The target is Si:ch211-114l13.9 from Cyprininae, possibly one domain of the full protein: MATTEIAILDALKELLEKELKDFKWHLSNGGTQYSSIPRGTLESADRHDTVTIMVQQYRSSDAGKIAVRVLRKIDQNELADQLKIKLQEALEKGSRQCL

The starting binder is a 126-residue nanobody: QVQLQESGGGLVQPGSSLRLSCAASGFTFDLYYMHWVRQAPGKGPEWVSIISDDGTKKNYATSVKGRFSISRDNPSKTLYLQMNSLRPEDSAVYYCARTHSFLIPGEIPPAEFDYRGQGTQVTVSS

Structure prediction before any mutation:
Amino acid sequence: MATTEIAILDALKELLEKELKDFKWHLSNGGTQYSSIPRGTLESADRHDTVTIMVQQYRSSDAGKIAVRVLRKIDQNELADQLKIKLQEALEKGSRQCL
Amino acid sequence: QVQLQESGGGLVQPGSSLRLSCAASGFTFDLYYMHWVRQAPGKGPEWVSIISDDGTKKNYATSVKGRFSISRDNPSKTLYLQMNSLRPEDSAVYYCARTHSFLIPGEIPPAEFDYRGQGTQVTVSS
């Protein structure tokens, strides 16, 4: 599992089942901000399944950005900040070689 | 596919204003920080400005600070650069560029971009 996927999974592992349900609801109801994942696809998804589905739908980079946004929508601002930091650290490690 | 298309350039006199637009398609625009970069003839690329994904955080190169304003409209997938008090040294091809970064650096960032547009020419001459 790639660094981005692991970071998202770690954040989802901190959610209660009710909070995970809210997270998945927002993936199905993204409006115009990002393509919605069908509710039927997410209905039985656990935390690992949810990460896999997000990466398949959005690709790894977008999936990370969407996860941060959805965590903020469900008032998980501490987890969103932690995830954002982990994702940025992964980018900086890779992008140093492009300078 | 990711596409970025700049427009709004032209030939203007010093002291004039121009508003550049960048139409984005093929990716989820409002997830990405965006840059404006410019390139004058015979020179390397020069970073101009950065804006966060939600438009709330911005930074500018010292040479344009106070004169240029970056903005975005996420519903229309469009990035803007309002350029006021234009000078001959602002003459360049202007590019919008996408970045994966989540941060607005305190100093001018290294310009790592995975995509940029074809550019729009701005010429400031009397």

The site spans two helical stretches of the target. One presents Asp62, Lys65, Ile66 and Arg69, mainly to the binder's CDR1 and CDR2 loops. The other presents Lys84, Leu87, Gln88 and Leu91 to CDR3. Numbering is sequential along each chain and follows no antibody scheme. All structures and binding effects here are computed, and none has been tested experimentally.

## Step 1: D30G

Asp30 in CDR1 holds target Arg69 through a salt bridge and a backbone hydrogen bond. The thing to know about D30G is that it weakens the predicted interaction. The variant has no reliable pose, but losing the charge pair and loosening the loop are plausible causes. Asp30 stays.

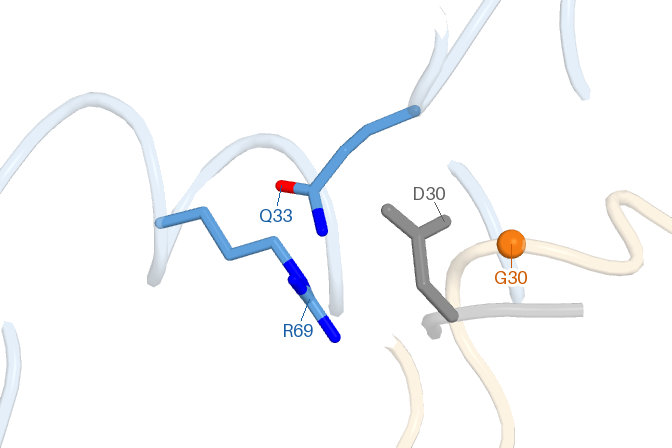
D30G beside target Gln33 and Arg69, with the old side chain gray, the new one orange and target residues blue. Each close-up shows one of several predicted models, with close polar atoms joined by dashes; the text follows the consensus of the predictions, so the two can differ.

## Step 2: L103I/P110G

In CDR3, Leu103 rests against target Gln88, while Pro110 makes no lasting contact. Introduced into the running best, L103I/P110G produces a predicted gain in binding, and both changes carry forward. Ile103 still meets Gln88 and Gly110 has no steady partner, but binder Glu112 now reaches target Leu91. A more flexible loop may settle better, though neither change is tested alone.

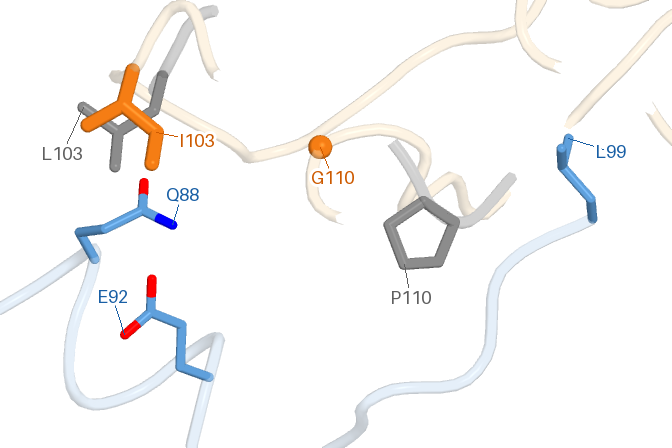
L103I/P110G with target Gln88, Glu92 and Leu99.

## Step 3: F102Y/E112F

Phe102 in CDR3 lies against target Lys65, Lys84 and Leu87, and binder Glu112 against target Leu91. The F102Y/E112F variant shows roughly unchanged predicted binding and is not kept. Tyr102 occupies much the same place, and Phe112 meets target Glu92, Ser95 and Arg96. Gains may be offset elsewhere: binder Ser101 loses its hydrogen bond to target Gln88, and binder Lys57 approaches the like-charged target Lys84.

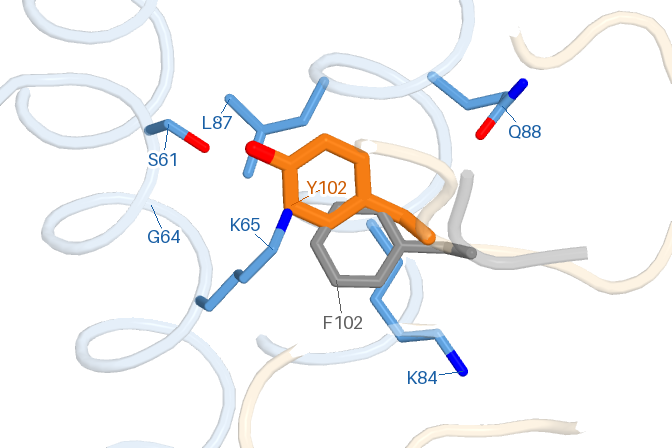
F102Y among target Lys65, Lys84, Leu87 and Gln88.

## Step 4: L31Y

Leu31 in CDR1 nestles among target Asp62, Lys65, Ile66 and Arg69. Once L31Y is introduced, the nanobody is predicted to become a far weaker binder. The model cannot place it with confidence; the tyrosine ring is probably too bulky for this spot on the helix.

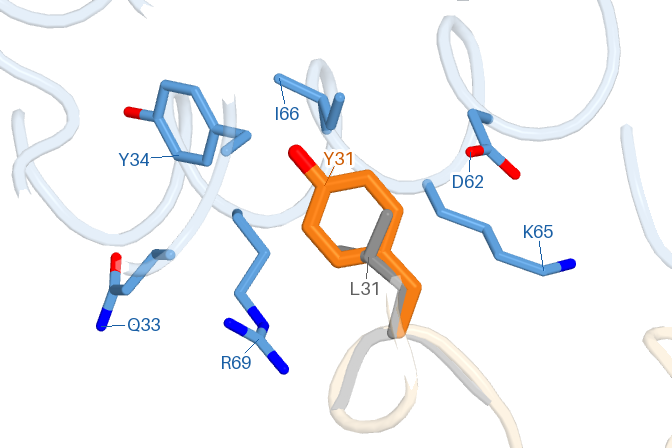
L31Y laid onto the earlier design's pose, near target Asp62, Lys65, Ile66 and Arg69.

## Step 5: F102Q

Consider F102Q, which removes the binder's ring from between target Lys65, Lys84 and Leu87. Relative to the running best, predicted affinity is sharply lowered. No dependable pose emerges. Lysine side chains have long hydrocarbon stems, and these likely combine with the leucine to form a surface that a polar amide covers poorly.

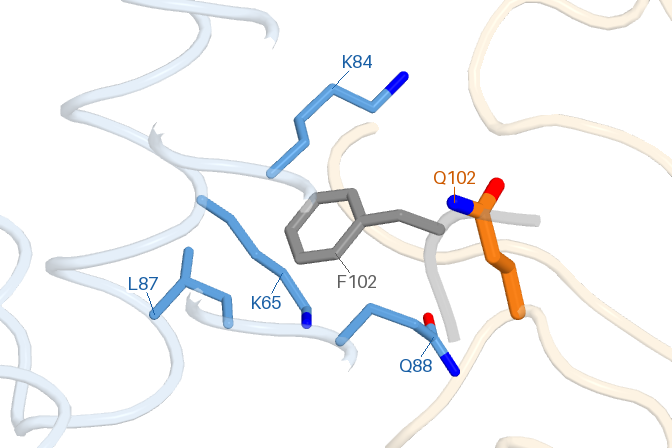
F102Q laid onto the earlier design's pose, with target Lys65, Lys84, Leu87 and Gln88.

## Step 6: D53F/S101T

Asp53 in CDR2 forms a salt bridge with target Arg69, and Ser101 in CDR3 hydrogen-bonds to target Gln88. Taken as a pair, D53F/S101T appears to disfavor binding strongly in the model, leaving the pose uncertain. Phenylalanine cannot replace the charge, and threonine's methyl group might crowd the loop. Either could be responsible.

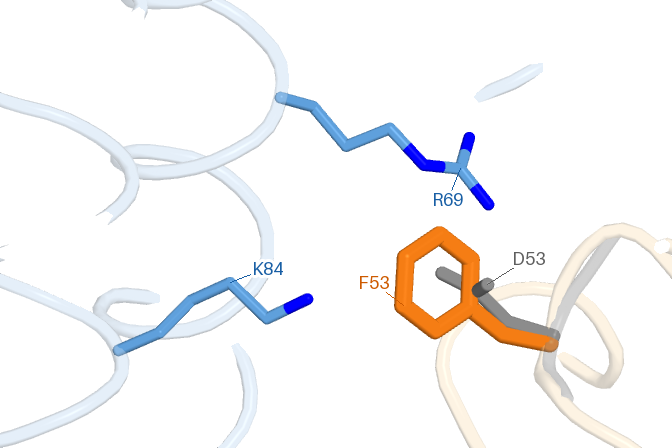
D53F laid onto the earlier design's pose, with target Arg69 and Lys84.

## Step 7: D53E

This change lengthens the binder's acidic side chain facing target Arg69 by one methylene. The thing to know about D53E is that it greatly weakens the modeled interaction. No trustworthy pose remains even though the charge is preserved, which suggests that the position depends on aspartate's length and geometry.

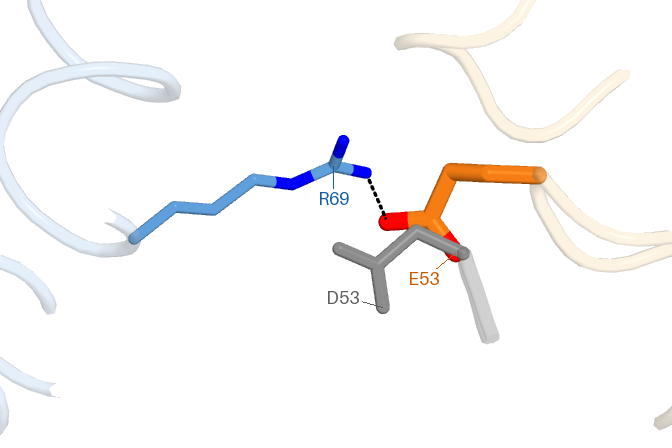
D53E beside target Arg69.

## Step 8: H100N

His100 in CDR3 makes a backbone hydrogen bond to target Lys65 and touches target Leu91. Introduced into the running best, H100N produces a gain in computed binding and is kept. Asn100 retains both contacts and adds a hydrogen bond to target Ser61. The compact amide may suit this polar part of the site better than a ring.

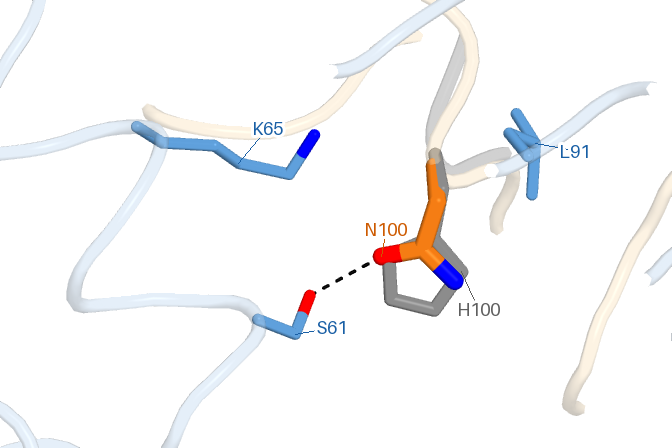
H100N with target Ser61, Lys65 and Leu91.

## Step 9: T28V/F113H

Thr28 in CDR1 grazes target Gln33 and Asp62. Phe113 in CDR3 lies against Gln97 and Leu99 in the target's tail and pairs its backbone with that of Gln97. The T28V/F113H variant shows reduced predicted binding. Val28 remains peripheral, but His113 keeps only the Leu99 contact, and binder Ala111 loses its backbone bond to that residue. A looser hold on the tail is the likelier cause, although the changes are not separated.

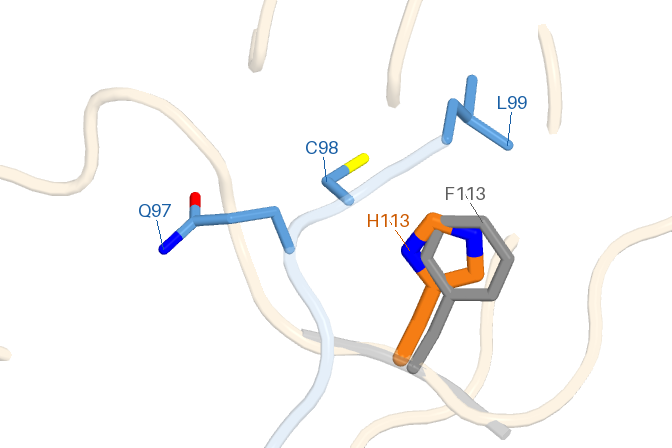
F113H with target Gln97, Cys98 and Leu99.

## Step 10: S101Y/E112P

Binder Ser101 bonds to target Gln88, and binder Glu112 touches target Leu91. Once S101Y/E112P is introduced, the nanobody becomes a much weaker binder in the model. Tyr101 lies against Gln88 and Leu91, Pro112 meets target Cys98, and binder Ala111 loses both its packing and its backbone bond with target Leu99. Proline may distort the loop beside the tail, but this pair alone cannot assign the blame.

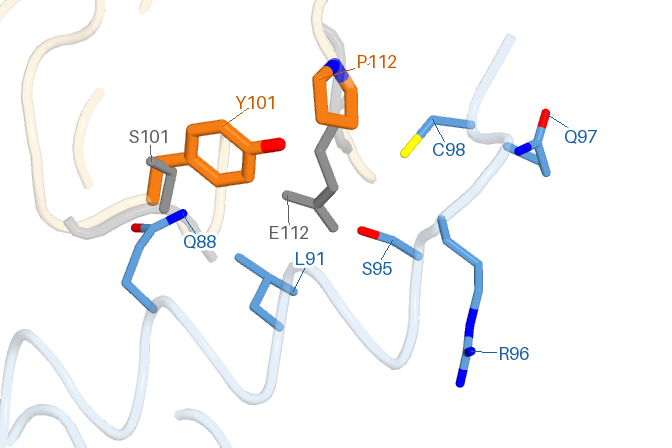
S101Y/E112P with target Gln88, Leu91, Arg96 and Cys98.

## Step 11: S101G

Consider S101G, which deletes the binder hydroxyl that bonds to target Gln88. Relative to the running best, expected affinity is greatly lowered, and the model finds no settled pose. The missing hydrogen bond and extra backbone freedom next to binder Phe102 could both contribute.

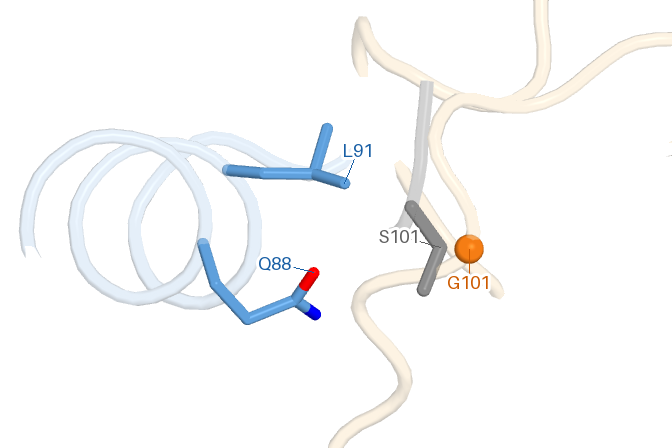
S101G laid onto the earlier design's pose, with target Gln88 and Leu91.

## Step 12: Y32L/S101G

Tyr32 in CDR1 hydrogen-bonds to target Ser61 and Asp62 and leans on target Lys65, while binder Ser101 bonds to target Gln88. Taken together, the changes in Y32L/S101G appear to disfavor predicted binding heavily. The pose is unresolved. Leucine cannot make tyrosine's side-chain hydrogen bonds, but S101G is already costly alone, so the share due to Y32L is unknown.

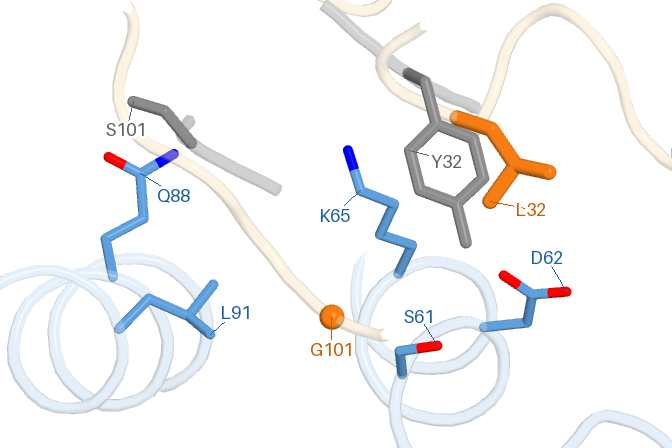
Y32L/S101G with target Ser61, Asp62, Lys65, Gln88 and Leu91.

## Step 13: S101Y/I103M

Binder Ser101 and Ile103 both contact target Gln88. The thing to know about S101Y/I103M is that it strengthens the predicted interaction, so it joins the running best. Tyr101 covers target Gln88 and Leu91 and makes a backbone hydrogen bond to target Lys65. Met103 reaches target Lys84 and Ile85 and adds a backbone bond to Gln88. Between them, binder Phe102 gains target Gly64 and Leu91.

Fuller packing across both helical stretches probably outweighs the losses: the salt bridge from binder Asp30 to target Arg69, and the backbone bond from binder Ala111 to target Leu99.

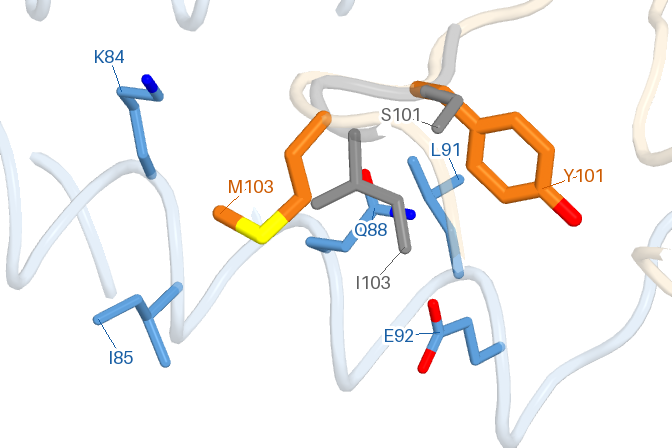
S101Y/I103M with target Lys84, Ile85, Gln88 and Leu91.

## Step 14: Y101S

This change keeps binder Met103 but restores serine where Tyr101 covers target Gln88 and Leu91. Introduced into the running best, Y101S produces a predicted loss in binding. Serine regains its bond to Gln88, but binder Phe102 loses target Gly64 and Leu91, and Met103 loses target Lys84. Tyrosine therefore seems to help in this background, perhaps by seating its neighbors, and it stays.

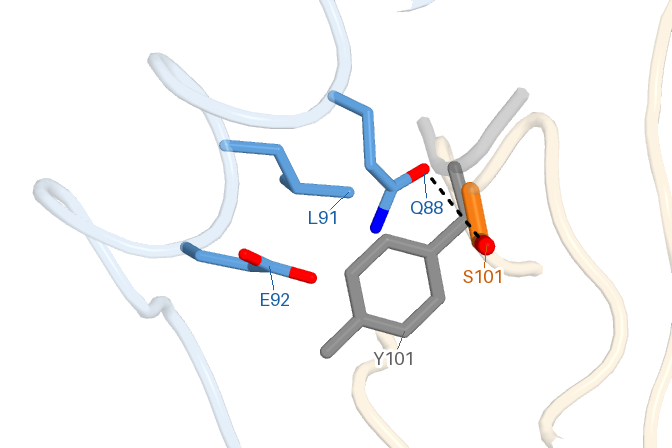
Y101S with target Gln88, Leu91 and Glu92.

## Step 15: F102L/F113Y

Binder Phe102 now fills a pocket lined by target Gly64, Lys65, Val68, Lys84, Leu87 and Leu91, while binder Phe113 touches target Gln97 and Cys98. The F102L/F113Y variant shows greatly reduced computed binding and cannot be placed reliably. Leucine may underfill the pocket, though the added hydroxyl at binder position 113 could also matter.

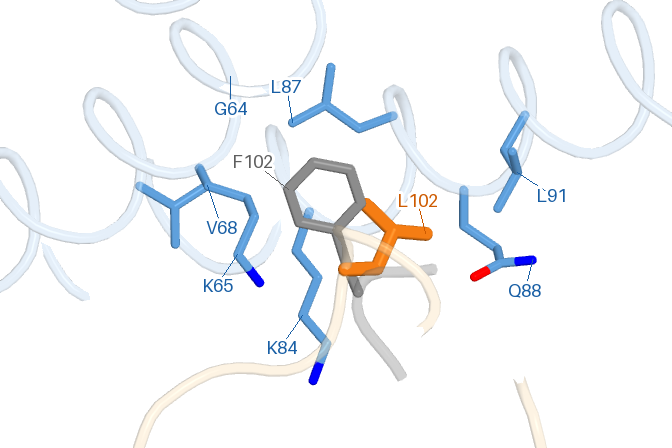
F102L among target Gly64, Lys65, Val68, Lys84, Leu87 and Leu91.

## Step 16: F102E/E112Y

Binder Phe102 occupies that same pocket, and binder Glu112 now forms a salt bridge with target Arg96. Once F102E/E112Y is introduced, the nanobody is expected to become a far weaker binder. Glu102 pairs with target Lys84 but gives up most of the pocket, and binder Tyr101 and Met103 also lose contacts. Tyr112 touches target Arg96 and Cys98 without a charge pair. The new salt bridge apparently cannot repay these combined losses.

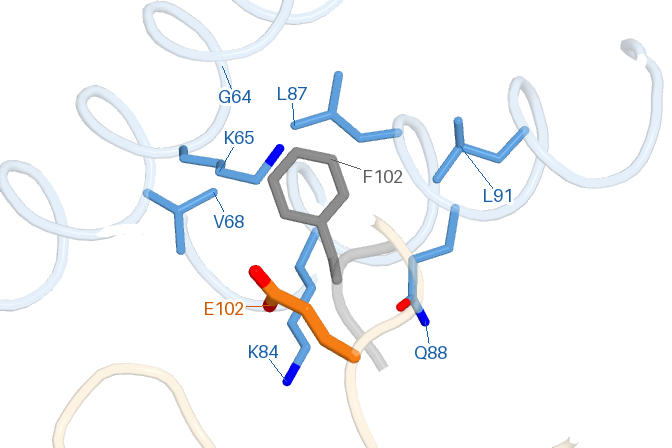
F102E among target Lys65, Val68, Lys84, Leu87, Gln88 and Leu91.

## The resulting design

The overall best comes from step 13. It differs from the start by H100N/S101Y/L103M/P110G and is predicted to bind far better, with a confidently modeled interface.

Its sequence is: QVQLQESGGGLVQPGSSLRLSCAASGFTFDLYYMHWVRQAPGKGPEWVSIISDDGTKKNYATSVKGRFSISRDNPSKTLYLQMNSLRPEDSAVYYCARTNYFMIPGEIPGAEFDYRGQGTQVTVSS

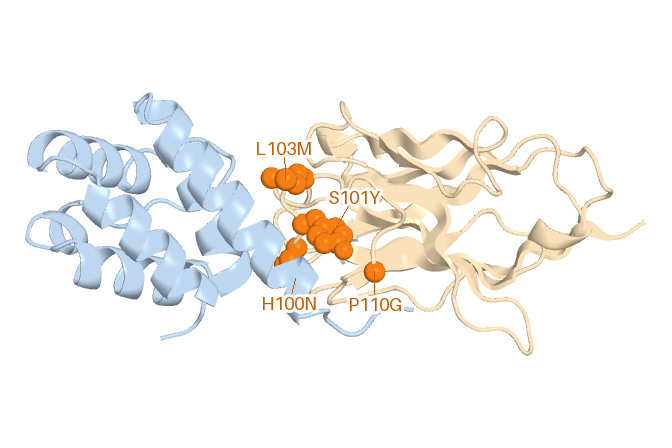
The whole final complex, with the target pale blue, the binder pale orange and side chains that differ from the start as orange spheres.

The predictions favor an interface centered on binder positions 100 to 103. Asparagine suits 100, although its bond to target Ser61 is absent from the final model. Tyrosine at 101 is favored alongside methionine at 103. Position 102 appears to need an aromatic ring between the target's helices: phenylalanine fits, and tyrosine seems tolerated in the one pairing tried.

Around this core, the models favor the binder's Leu31 against the helix and its Asp30 and Asp53 facing target Arg69. Binder Tyr32 supplies hydrogen bonds, though its value is never isolated. The target's tail is held by binder Ala111, Glu112 and Phe113, with framework residues Val37 and Pro45 meeting target Leu99.

The single changes argue against glycine at binder positions 30 and 101, tyrosine at 31, glutamine at 102 and even glutamate at 53. The paired changes add less certain warnings against leucine or glutamate at 102, proline at 112 and histidine at 113. Overall, the predictions favor close hydrophobic packing between the helices, bordered by polar side chains of suitable length.